Student: The target is a response regulator receiver domain-containing protein from Sphingomonas: MCHALIIEDDPFIAMHIEDVLRDGGASTVIIAMTEGDAIDAARAERPDFITSDVRLLEGTGPDAVIAIRSMYDTVPVTFITAWPEACHEVARAEVLQKPVRATALLESFKRAVPGC

The starting nanobody is: DVQLVESGGGLVQPGGSLRLSCAASGRSISEFNMGWFRQAPGKEREFIGAIMAISGDIYYALSEKGRFTISRDNSKNTLYLQMNSLRPEDTAVYYCAAVVAKETKPRIIDYWGQGTLVTVSS

Co-folded model of the target and the binder:
């Protein structure tokens, strides 16, 4: 069982990411569109993998990830962003530039959670 | 508000092509991220792809495997889906959808068309 959290406020981009992660072995996926919703979703069920945008309509992806990692030490994260330089403050996170290609995301997922 | 009307569906033989149109009225499609979905009988609605208003980035579902192309024409206020190499499993009702691109609240898919039926059969 692999549970993924997608932090992305555009529903089309979120559904694209979900499609790729499910193809790669994610068994459950939740989409959070705000920092607060992402933290609440992670509290409700520990994610095995997180994808995150940097800028959200409410809050930021990096702040959500920092809060989630305070609950669950080393959850793997891949950022998907038009602004790759903005992710420097989050350790141990791969960064992919938008528009995200399915193969790049799939490889990032498989590297991060090979047991999925 | 925006109203979306799909057209261009019909009966086509396997291997054929169709171009679907999604005509918008009320507001400019340049304000929206827009996408295509389909729903085959007895199945859940399936994401096909989307085009982002500001960046122009286009995303395609893995299942289409390079057979479909999304484009838009802002002067005609119309989104298009070009479908090539059609197969019987592409038989479905096809929907366009829109989300306001510059929104200060959590985004959901706000606007849906009525759908246009595509039947691929010999």
């Amino acid at each position: 069982m692999c549970h993924a959290l997608i932090i992305e406020d555009d529903p089309f981009i979120a559904m694209h990411i979900e499609d790729v992660l499910r193809d790669g072995g994610a068994s459950t996926v939740i989409i959070a569109m705000t920092e607060g919703d992402a933290i609440d979703a992670a509290r409700a069920e520990r994610p095995d993998f997180i994808t995150s945008d940097v800028r959200l309509l409410e809050g930021t992806g990096p702040d959500a990830v920092i809060a989630i990692r305070s609950m669950y030490d080393t959850v793997p994260v891949t950022f998907i962003t038009a602004w790759p330089e903005a992710c420097h403050e989050v350790a141990r996170a791969e960064v992919l530039q938008k528009p995200v290609r399915a193969t790049a995301l799939l490889e990032s997922f498989k590297r991060a959670v090979p047991g999925c | 508000d925006v109203q979306l009307v799909e057209s261009g569906g019909g009966l086509v033989q396997p291997g054929g092509s169709l171009r679907l149109s999604c005509a918008a009225s009320g507001r400019s499609i340049s304000e929206f991220n827009m996408g295509w979905f389909r729903q085959a009988p007895g199945k859940e609605r399936e994401f096909i792809g989307a085009i982002m208003a500001i960046s122009g980035d286009i995303y395609y579902a893995l299942s289409e495997k390079g057979r479909f192309t999304i484009s838009r024409d802002n002067s005609k206020n119309t989104l298009y889906l070009q479908m090539n190499s059609l197969r019987p499993e592409d038989t479905a009702v096809y929907y366009c959808a829109a989300v306001v691109a510059k929104e200060t609240k959590p985004r959901i898919i706000d606007y849906w068309g009525q759908g246009t039926l595509v039947t691929v059969s010999s």

Tutor: Every structure and binding outcome here is a prediction from a modeled interface, not a measurement.

Student: Numbering sequentially along each chain, what does N33R in the binder's CDR1 do?

Tutor: It comes out far behind the start in the prediction. N33 hydrogen-bonds to target D10 and rests against target F12, while the variant has no reliable pose. Arginine could pair with aspartate in principle, but is probably too long here.

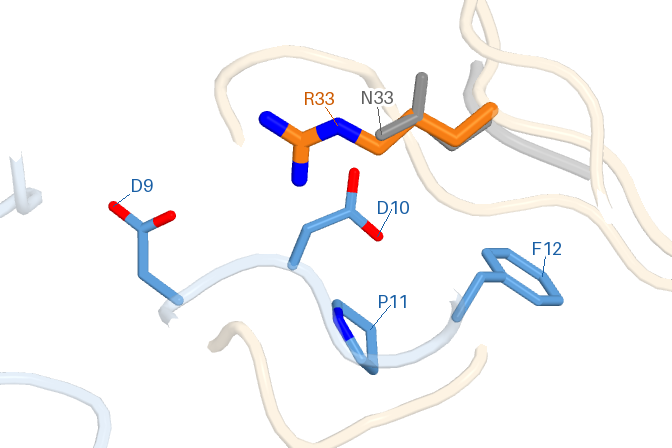
N33R beside target D9, D10, P11 and F12, with the old side chain gray, the new one orange and target residues blue. Each close-up shows one of several predicted models, with close polar atoms joined by dashes; the text counts only contacts that most of the models share.

Student: With the start as the reference, what about V99W in CDR3?

Tutor: That is a large predicted loss. Binder V99 sits against target P11 and F12, and with tryptophan no convincing complex forms. The double ring may crowd a spot that suits a compact hydrophobic group.

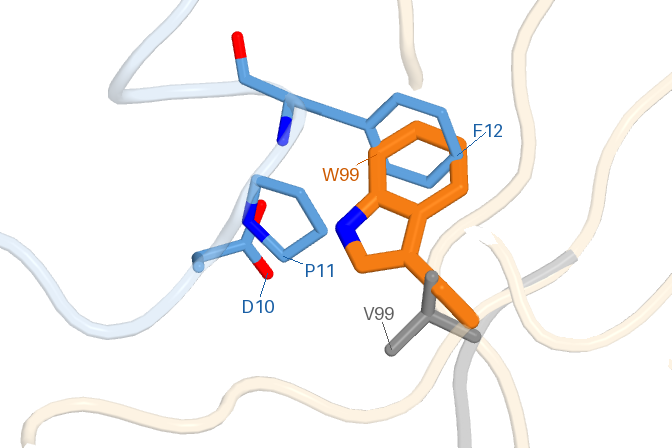
V99W laid onto the reference pose, near target D10, P11 and F12.

Student: And Y59T in CDR2 with A97R in CDR3?

Tutor: The pair ranks far worse. Binder Y59 spans target I13, H16 and P99, and binder A97 touches target F12. The variant cannot be placed with confidence. Removing a broad ring or burying a charge could each be responsible.

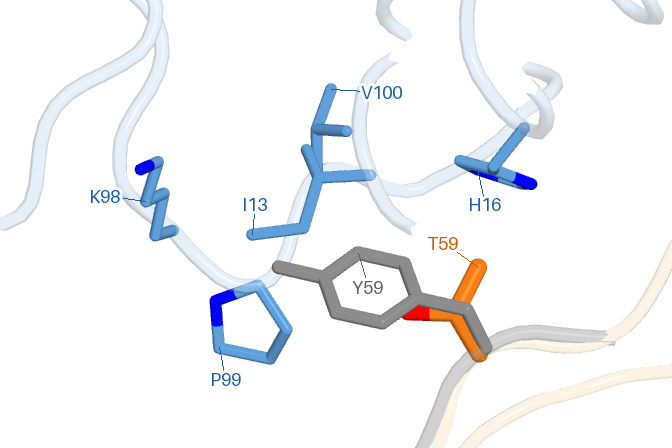
Y59T laid onto the reference pose, with target I13, H16, K98, P99 and V100.

Student: How does D57N in CDR2 fare?

Tutor: It is expected to hurt. Binder D57 lies against target P99, and asparagine leaves the pose uncertain despite its similar size. The negative charge may suit nearby target K98, though no salt bridge is modeled.

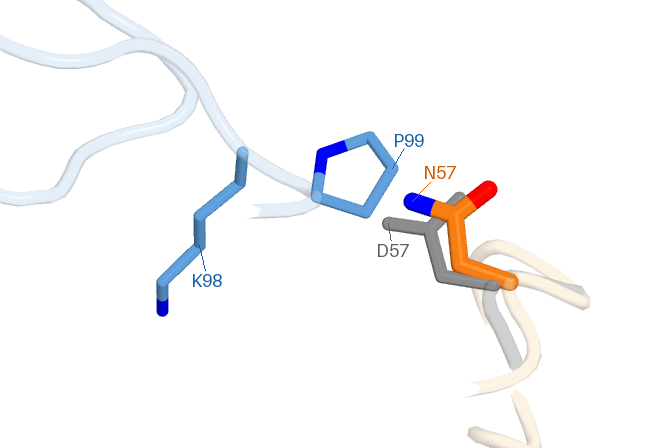
D57N laid onto the reference pose, beside target K98 and P99.

Student: What if N33R comes with P106K in CDR3?

Tutor: This variant ranks worse than the reference. Binder P106 only grazes target T34, L57 and E58, and again no dependable pose emerges. Replacing the asparagine that bonds to target D10 already hurts alone, so lysine's role is unclear.

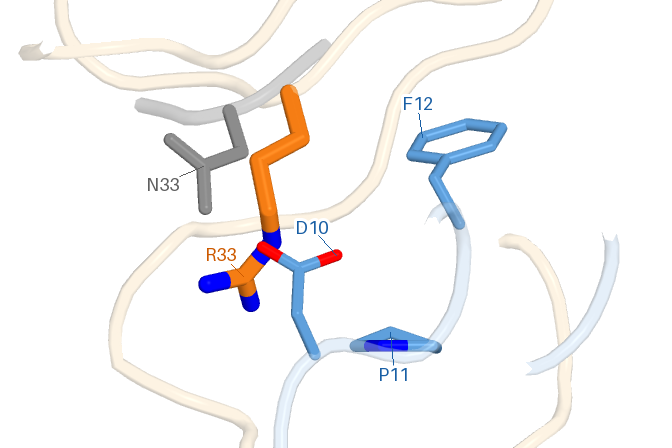
N33R with target D10, P11 and F12.

Student: What about D57R?

Tutor: It comes out behind in the prediction. Aspartate's contact with target P99 gives way to an unsettled pose. Both substitutions here remove a negative charge, which suggests that the charge matters.

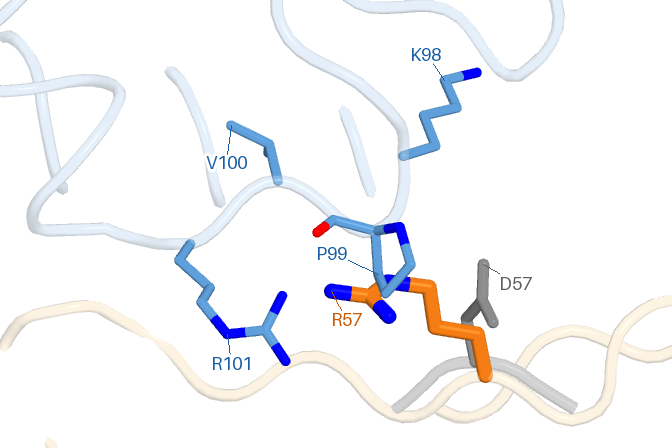
D57R laid onto the reference pose, near target K98, P99, V100 and R101.

Student: How about M52I in CDR2 with E103R in CDR3?

Tutor: That is a predicted gain, and it becomes the reference. Binder M52 touches target F12 and I13, while isoleucine keeps only I13. Binder E103 merely brushes target L57, but arginine forms a salt bridge with target D9 and a hydrogen bond to its backbone. Binder P106 also settles against target L57. A positive charge facing this acidic loop plausibly helps, though neither substitution is tested alone.

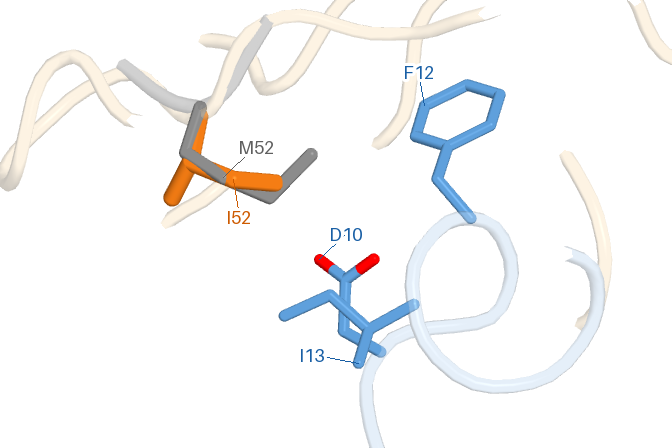
M52I beside target D10, F12 and I13.

Student: What does I108G in CDR3 do?

Tutor: It ranks better and joins M52I and E103R in the reference. Isoleucine only skims target P11 and M33, and glycine skims P11 alone. The new contacts lie elsewhere: binder R103 forms a salt bridge with target D10, and binder P106 reaches target E58. Glycine may free the loop to sit closer.

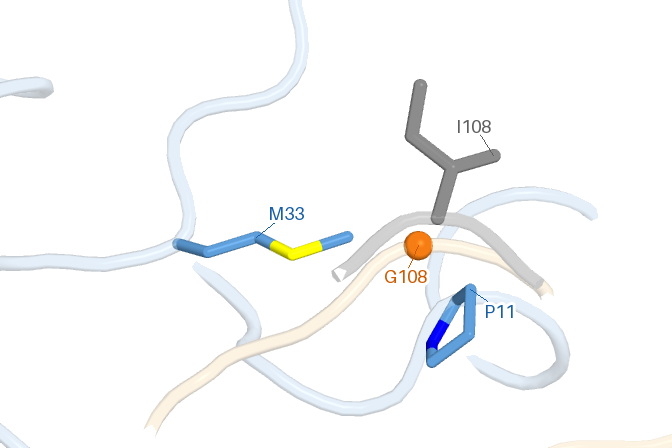
I108G with target P11 and M33.

Student: And R103Y with K105S, in the same loop?

Tutor: Together they fall far behind in the prediction. R103 bonds to target D9 and D10 and leans on target L57, whereas tyrosine finds no lasting contact. Binder position 105 stays peripheral, and binder P106 loses target T34, L57 and E58. Losing arginine's charge is a likely cause, but K105S removes a positive charge too.

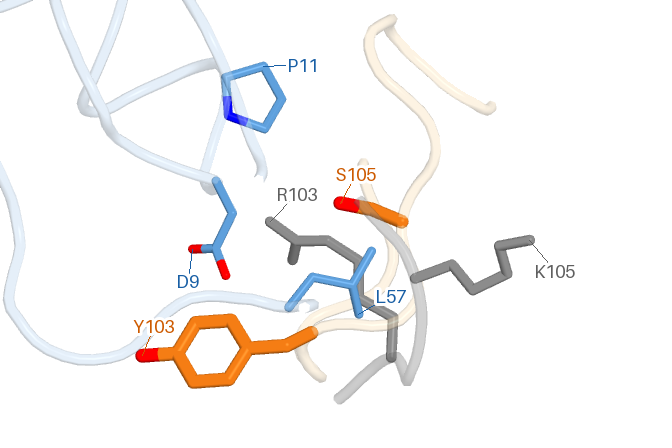
R103Y and K105S, with the old binder laid onto the new pose, near target D9, P11 and L57.

Student: What happens with A50Y in CDR2?

Tutor: It is expected to hurt badly. Alanine touches target F12, and tyrosine keeps that contact while adding target H16. However, binder I52 and Y59 lose target I13, and binder D57 loses target P99. The ring seems to wedge its neighbors away.

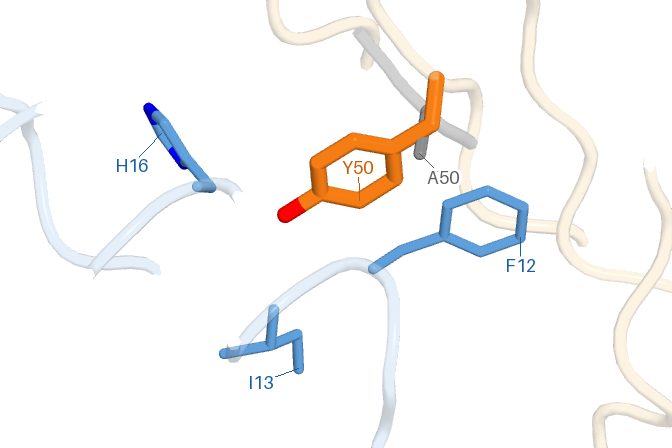
A50Y against target F12, I13 and H16.

Student: And K102V in CDR3?

Tutor: The prediction is essentially unchanged, and the reference stays. Neither lysine nor valine holds a contact with the target, which probably explains the indifference.

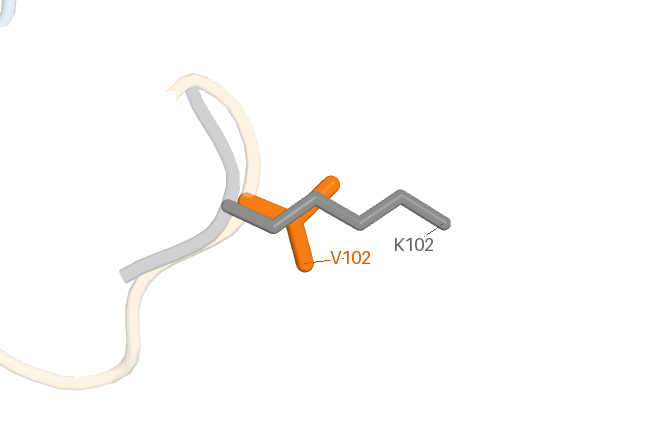
K102V, with no target residue close enough to draw.

Student: What about P106Y?

Tutor: It ranks far worse. In the reference, binder P106 nestles among target M33, T34, L57 and E58. Tyrosine yields no trustworthy pose, perhaps because its rigid ring is too large for that niche.

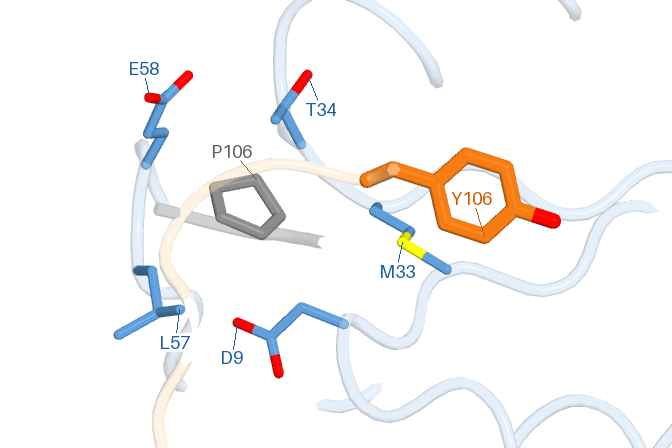
P106Y laid onto the reference pose, with target D9, M33, T34, L57 and E58.

Student: How do A97V and I109M in CDR3 fare together?

Tutor: They bring a large predicted loss. Binder A97 meets target F12, and binder I109 covers target P11, F12 and M15. The variant's placement is uncertain. Both substitutions stay hydrophobic, so shape probably matters, although their effects cannot be separated.

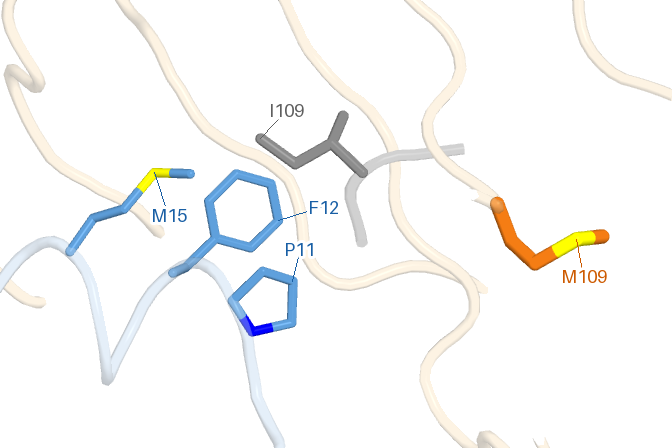
I109M laid onto the reference pose, beside target P11, F12 and M15.

Student: What does Y59L do?

Tutor: It comes out behind in the prediction. Leucine keeps tyrosine's contacts with target I13 and H16 but misses target P99. The ring's reach may be needed to span both helix and loop, which would also fit the variant containing Y59T.

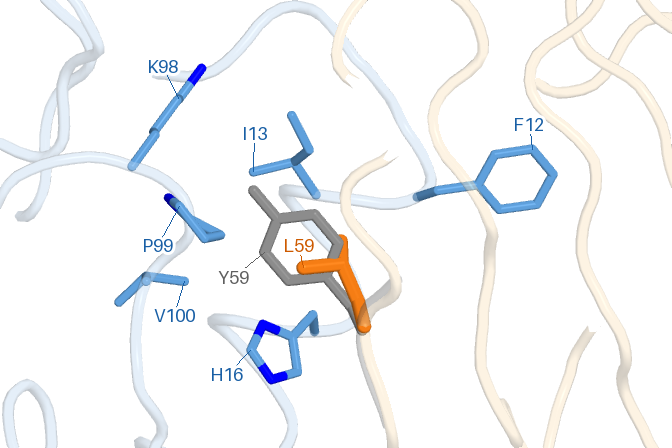
Y59L with target F12, I13, H16, K98, P99 and V100.

Student: And P106L with G108M?

Tutor: They rank about level with the reference and are not carried forward. Leucine keeps only target L57 among proline's partners, while methionine reaches target M33, which glycine does not. Binder L62 loses target A102, and binder R103 loses its salt bridge to target D10. The new packing may offset these losses, but the contacts do not settle that.

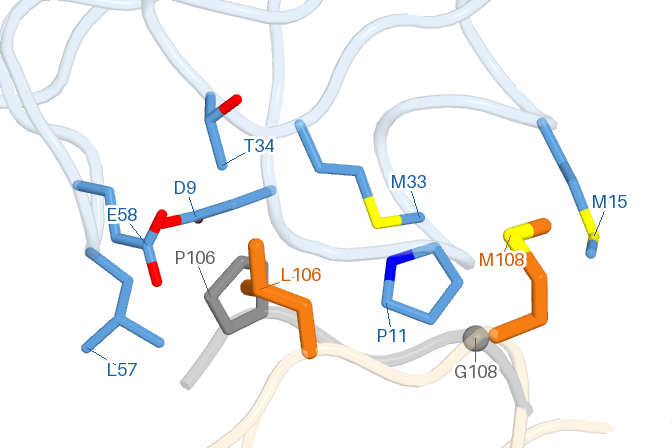
P106L and G108M near target D9, P11, M15, M33, T34, L57 and E58.

Student: What about A97M with V99W?

Tutor: That variant ranks worse, and its pose differs. Both binder positions leave target F12 and now touch target P11 and M15, with tryptophan also reaching target M33. As with earlier enlargements at these positions, the added bulk appears to disturb the fit around F12.

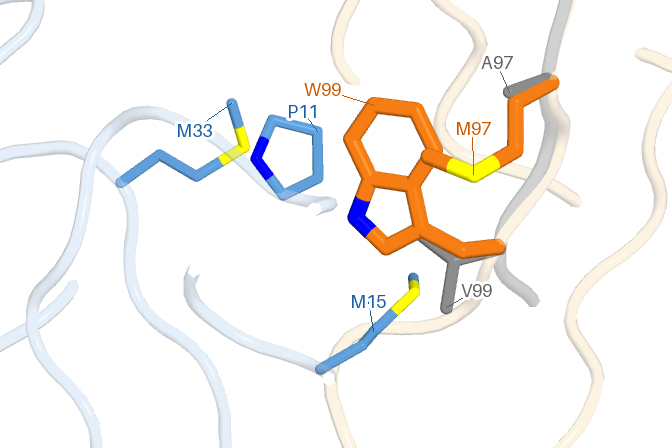
V99W and A97M, with the old binder laid onto the new pose, near target P11, M15 and M33.

Student: Which design is best overall?

Tutor: The one carrying M52I, E103R and I108G. It ranks far better than the start, with moderate confidence in its predicted interface. Its sequence is: DVQLVESGGGLVQPGGSLRLSCAASGRSISEFNMGWFRQAPGKEREFIGAIIAISGDIYYALSEKGRFTISRDNSKNTLYLQMNSLRPEDTAVYYCAAVVAKRTKPRGIDYWGQGTLVTVSS

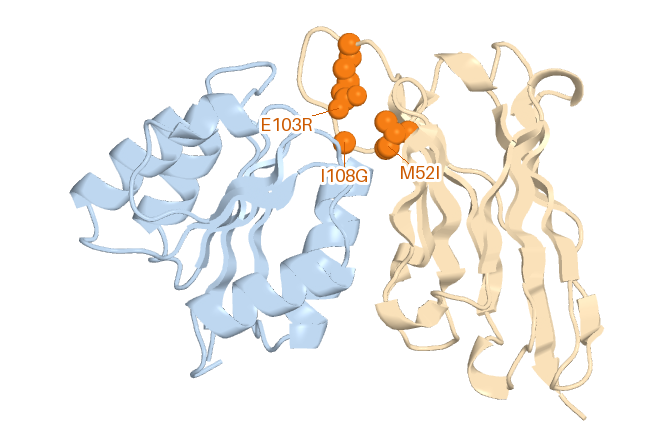
The final complex, with the target pale blue, the binder pale orange and side chains that differ from the start as orange spheres.

Student: So what does this target want from a binder?

Tutor: The predictions favor a close, mostly hydrophobic fit around target F12, built from binder F37, F47, A50, A97, V99 and I109. Alanine appears to suit positions 50 and 97, and compact branched side chains suit 99 and 109. Alongside, binder I52 meets target I13, a broad ring at binder 59 spans target I13, H16 and P99, and aspartate is preferred at binder 57. The backbones of binder Y60 and L62 hydrogen-bond to target H16 and D19, though no variant tests those positions.

Facing target D9 and D10, the favored design has a short hydrogen-bonding asparagine at 33 and a long, positive arginine at 103. Glycine at 108 with proline at 106 suits CDR3, with methionine and leucine there ranking similarly. The predictions argue against extra bulk around target F12, arginine at binder 33, a shorter side chain at 59, tyrosine at 106, and stripping the charge from 57 or from 103 and 105 together.